# Reshaping a nanobody against a bacterial metal-binding protein

The target is a metal-binding protein from Enterobacteriaceae, possibly just one domain of it. Its binding site spans helices and neighboring loops, mixing greasy side chains with charged ones.

Target sequence: MKTGPLNESELEWLDDILTKYNTDHAILDVAELDGLLTAVLSSPQEIEPEQWLVAVWGGADYVPRWASEKEMTRFMNLAFSTYGRYRRASERIPGAV

Starting nanobody: EVQLAESGGGLVEPGGSLRLSCAASGRTSSILIMGWGRQAPGKQRELVATIMPAGTSNYVDSVKGRFTISRDNAKNTVYLQMNSLKPEDTAVYYCNALSRKNPYRVESSWGQGTQVTVSS

Residues are numbered sequentially along each chain, with no antibody numbering scheme. All structures and binding outcomes here are computed, not measured.

Every replacement is in the nanobody. Each mutant is built from and compared with the reference, the best design so far, and its replacements carry forward only if it takes over that role.

## 1. Do N96D, L98I and V106G improve, impair or maintain binding?

They likely impair it severely, leaving no reliable pose. In the reference, CDR3's L98 and V106 cover target M72, T73, M76, N77 and F80, while N96 grazes target E69. Glycine removes a greasy side chain and aspartate brings like charges together, so either could contribute.

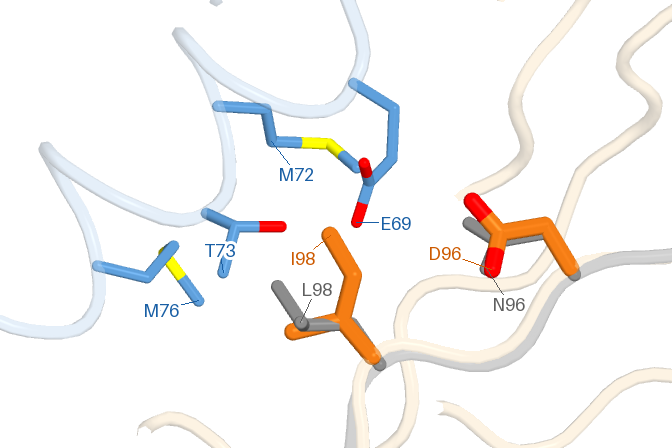
L98I and N96D overlaid on the reference pose near target E69, M72 and M76, with old side chains gray, new ones orange and target residues blue. Dashes in these pictures mark polar contacts in a single prediction; only those that persist from model to model count as bonds in the text.

## 2. Is binding stronger or weaker with T50G and T56N?

Much weaker, by prediction, and no convincing pose emerges. In CDR2, T50 originally brushes target M72 and T56 rests against target A60. Both replacements remove a methyl group, though such modest contacts hardly explain so large a drop.

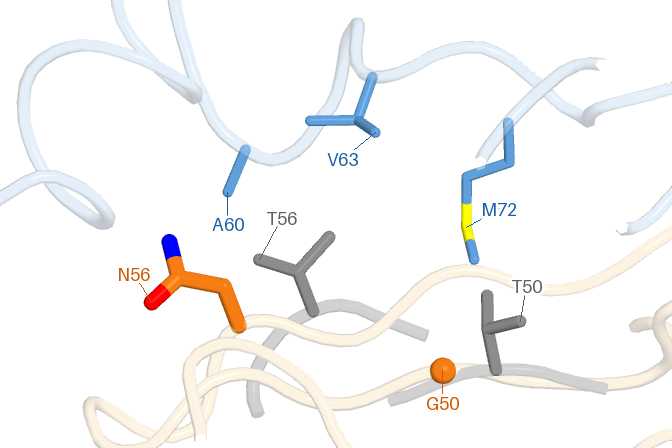
T56N and T50G with target A60, V63 and M72.

## 3. Which way do A54D, V106I and S108L shift affinity?

Affinity likely falls steeply, again without a dependable pose. A54's backbone hydrogen-bonds to target E50, which could repel an aspartate. Leucine cannot reproduce S108's hydrogen bond to target E69, and isoleucine may crowd V106's spot.

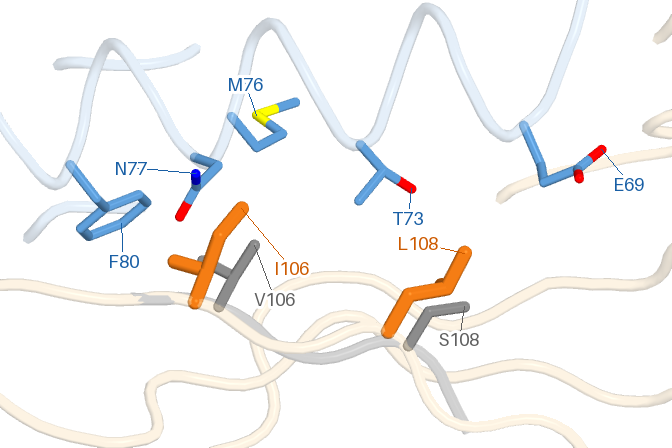
V106I and S108L with target E69, M76, N77 and F80.

## 4. Is the effect of R100L, Y104S and R105Y positive, negative or null?

Positive, the model predicts, making this the reference. L100 keeps the contact with target F80 without placing a positive charge near target R87. S104 hydrogen-bonds to target R88, whereas tyrosine met target S81 and G84. Y105 settles against target N77, which arginine only grazed. Any of these CDR3 changes could contribute.

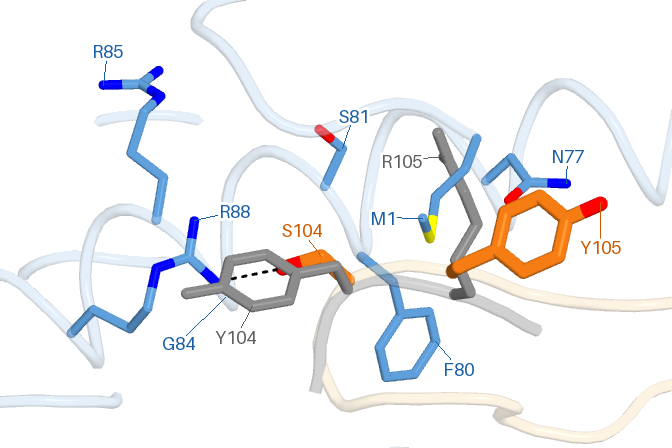
Y104S and R105Y with target N77, S81, G84 and R88.

## 5. Do Y105G and V106P help, hurt or preserve binding?

They likely hurt. Glycine gives up Y105's contact with target N77. Proline still touches target M76, N77 and F80, but lacks a backbone NH, and V106's hydrogen bond to N77 disappears. The link from S104 to target R88 goes too.

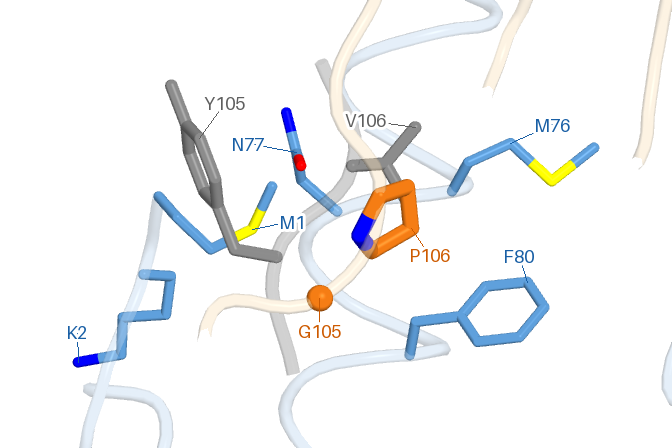
V106P and Y105G with target M76, N77 and F80.

## 6. Do L100R and S104D make binding stronger or weaker?

Weaker, in the prediction. D104 turns serine's hydrogen bond with target R88 into a salt bridge, and R100 touches target F80 as leucine did. The contacts show no obvious loss, though arginine may suit this greasy spot near target arginines less well.

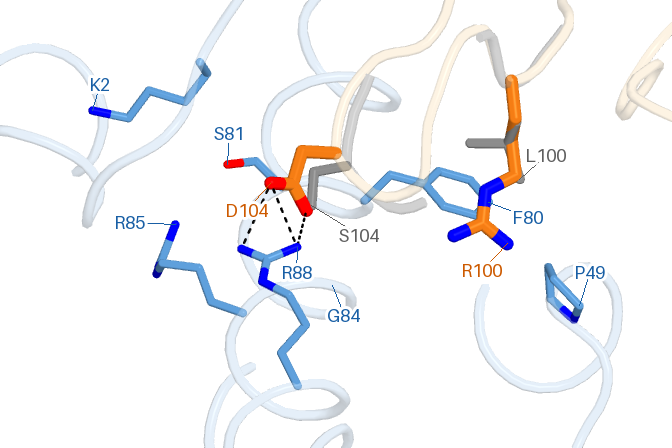
S104D and L100R with target F80, R85 and R88.

## 7. In which direction do V106P and S108D move affinity?

Sharply downward is the prediction, with no trustworthy pose. Proline again cannot donate V106's backbone hydrogen bond to target N77. Aspartate swaps S108's hydrogen bond with target E69 for probable repulsion.

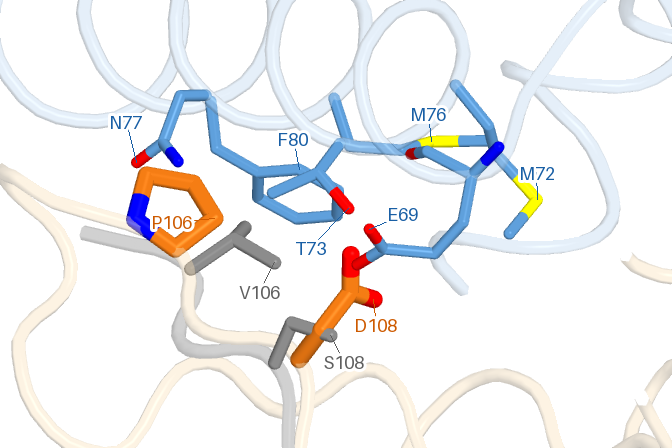
V106P and S108D overlaid on the reference pose near target E69, M76 and N77.

## 8. Are P53R and A54S positive, negative or neutral for affinity?

Likely positive, and this mutant becomes the reference. P53 scarcely reached target E50, but R53 hydrogen-bonds to it through the backbone. S54 keeps alanine's backbone bond and adds one from its hydroxyl. T56 loses its own bonds to E50, yet this arrangement of donors appears to suit the carboxylate better.

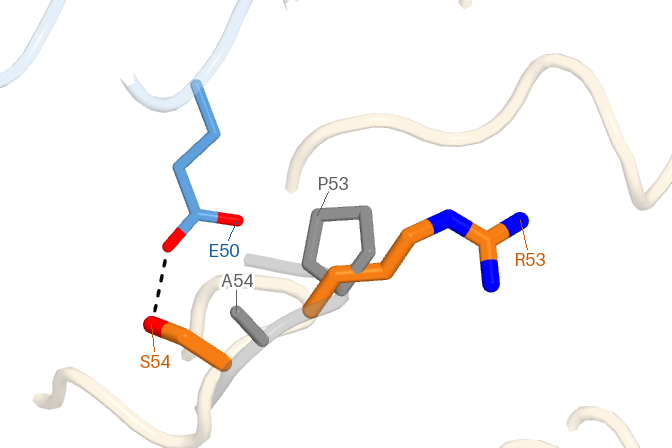
A54S and P53R with target E50.

## 9. Do R53P, S54A and L100R improve, impair or maintain binding?

They likely impair it greatly. Reverting positions 53 and 54 removes the newly gained hydrogen bonds to target E50, and M52 loses target V54. R100 still touches target F80, but its charge may add to the cost.

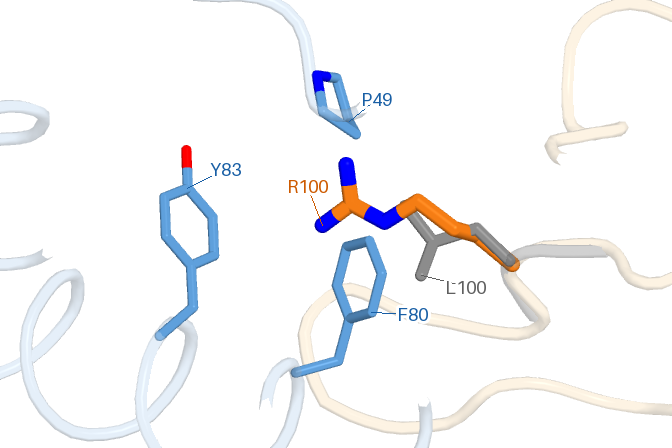
L100R with target P49, F80 and Y83.

## 10. Stronger or weaker with L98I and S104E?

Predicted binding is weaker. I98 adds target M76 to leucine's contact with M72. E104 keeps serine's backbone bond to target S81 and forms a salt bridge with R88. Meanwhile Y105 loses target N77, perhaps because the longer glutamate shifts the loop.

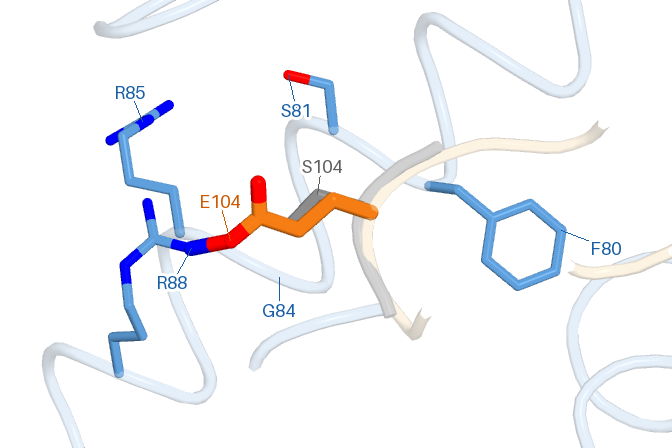
S104E with target S81, R85 and R88.

## 11. Where do T56I and S104D take affinity?

Upward; affinity likely rises, giving a new reference. I56 extends threonine's contact with target A60 to V63, a good match of nonpolar surfaces. D104 trades serine's hydrogen bonds to target S81 and R88 for a salt bridge with R88. S104D also appears in mutant 6, so that bridge alone does not ensure a gain.

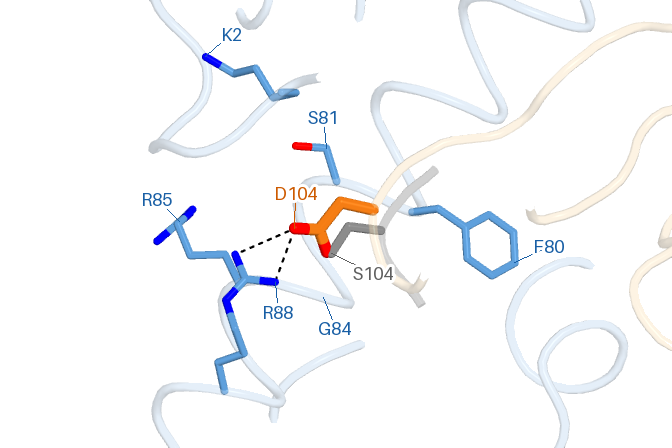
S104D with target S81, R85 and R88.

## 12. What effect do R53Q and I56K have on affinity?

A strongly negative one, as modelled. Q53 preserves the backbone bond to target E50 but drops the positive charge nearby. K56 keeps target A60 and gains a salt bridge with target D61, while giving up V63. The new ion pair apparently cannot offset the losses.

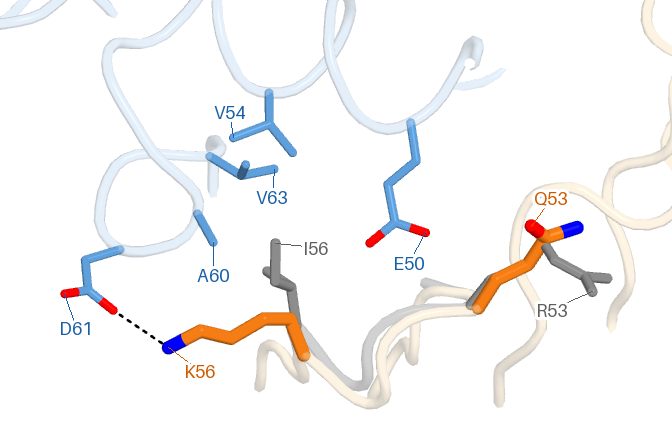
I56K and R53Q with target E50, A60, D61 and V63.

## 13. Do M52S, L98V and D104N improve, impair or maintain binding?

They likely impair it badly. CDR2's M52 lies across target E50, V54 and V63, whereas serine only hydrogen-bonds to E50. V98 exchanges target M72 and T73 for M76, and N104 reduces the salt bridge with target R88 to a hydrogen bond. I56 and N58 also lose target V63, suggesting that methionine supports its neighbors.

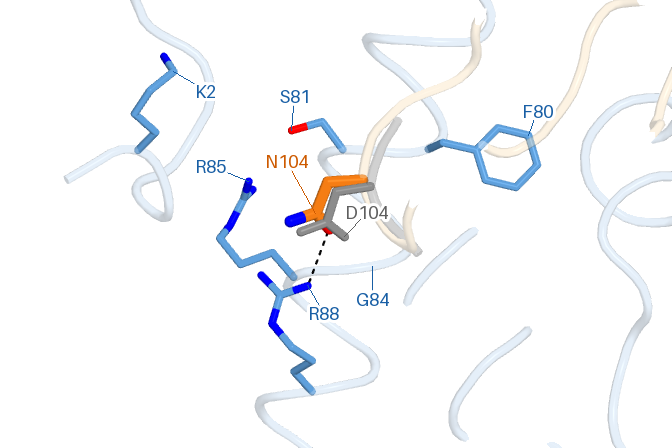
D104N with target S81, R85 and R88.

## 14. Is the S54G and I56G mutant stronger or weaker?

Far weaker, by prediction. S54's bonds to target E50 and I56's contacts with target A60 and V63 vanish, along with R53's bond to E50. Two glycines probably loosen CDR2 as well as stripping its side chains.

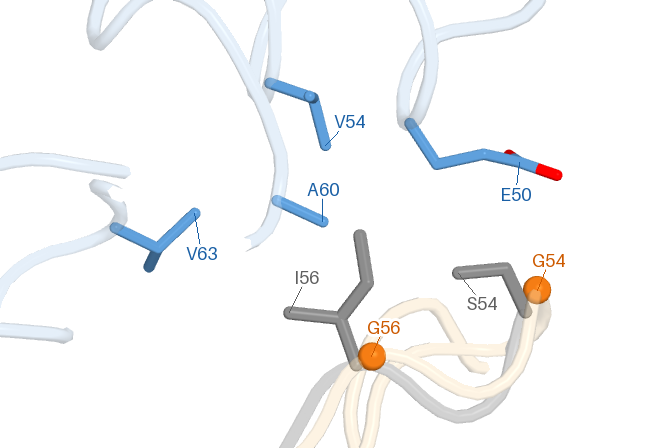
I56G and S54G with target E50, A60 and V63.

## 15. Which way do D104P and S108K push affinity?

Affinity likely drops a long way. P104 sits against target Y83 and G84 but forfeits the salt bridge with R88. K108 turns serine's hydrogen bond with target E69 into a salt bridge and also bonds to T73. However, CDR1's L32 and I33 lose target M76 and M72, respectively, hinting at a displaced interface.

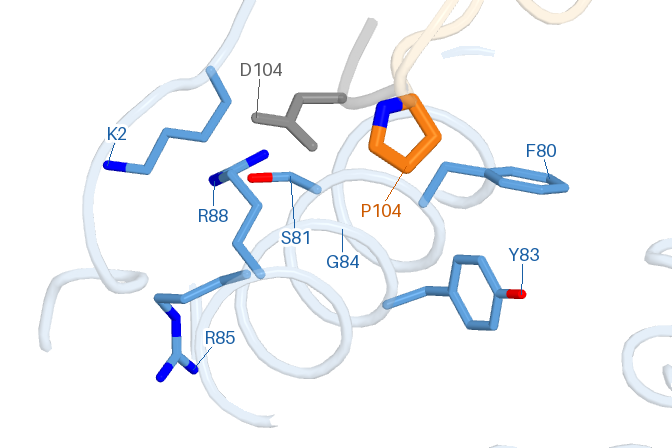
D104P with target Y83, G84 and R88.

## 16. Is the effect of Y59G, Y105D and S108G positive, negative or null?

Negative, the model suggests. Position 59 only skims target R65 either way. D105 leaves target N77 for M1, and G108 loses the hydrogen bond to target E69. These losses may outweigh a new salt bridge between D104 and target R87.

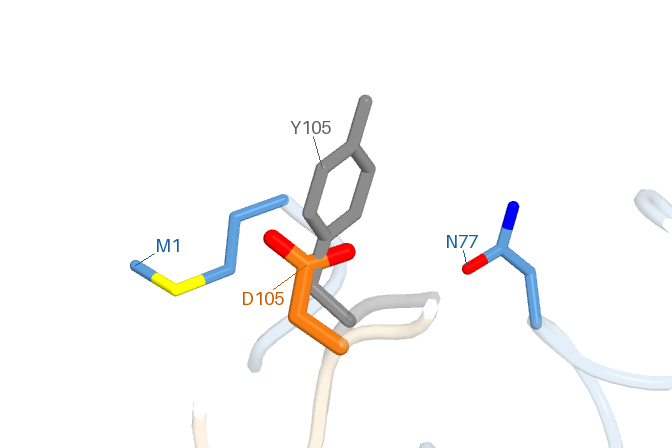
Y105D with target M1 and N77.

## 17. Do S30G, S57A and L98I improve, impair or maintain binding?

They likely maintain it, so the reference stays. Positions 30 and 57 make no lasting target contact before or after. I98 keeps target M72 and trades T73 for M76. This tolerance suggests that L98I's companions account for the declines in mutants 1 and 10.

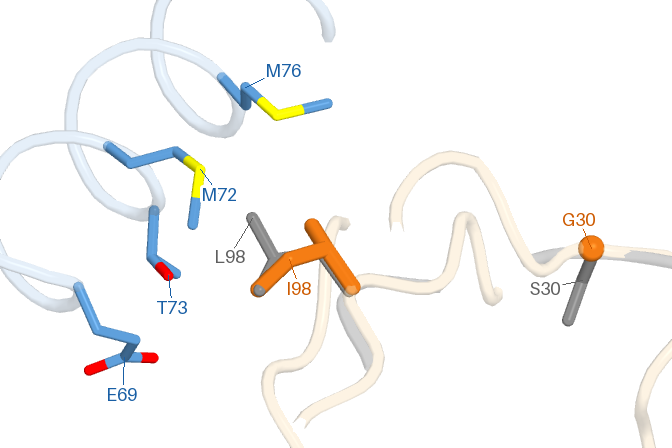
L98I and S30G with target M72, T73 and M76.

## What this target wants

The best design is mutant 11, carrying P53R, A54S, T56I, R100L, Y104D and R105Y. It is predicted to bind far better than the start, with moderate confidence in the modelled interface.

Final nanobody: EVQLAESGGGLVEPGGSLRLSCAASGRTSSILIMGWGRQAPGKQRELVATIMRSGISNYVDSVKGRFTISRDNAKNTVYLQMNSLKPEDTAVYYCNALSLKNPDYVESSWGQGTQVTVSS

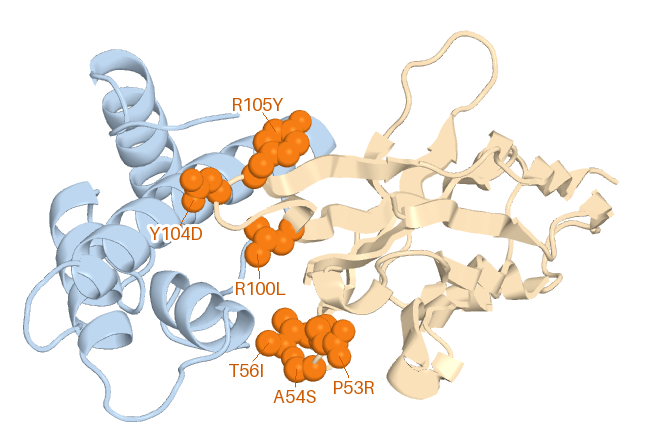
The final complex, with the target pale blue, the nanobody pale orange and side chains that differ from the start as orange spheres.

Replacements always come in groups here, so individual preferences are inferences. The predictions favor nonpolar cover for target M72, M76 and F80, supplied by L32, I33, L100, V106 and leucine or isoleucine at 98. They also favor substantial greasy side chains at 52 and 56, against target V54, A60 and V63.

Around those patches, they favor hydrogen-bond donors at 53 and 54 for target E50, serine at 108 for target E69, and a short aspartate at 104 for target R88. Target N77 is served by Y105 and the backbone of V106.

The predictions disfavor mutants with glycine at contact positions, proline at 104 or 106, arginine at 100, or acids facing target E50 and E69. Above all, they caution against gaining a salt bridge at the expense of nonpolar contact.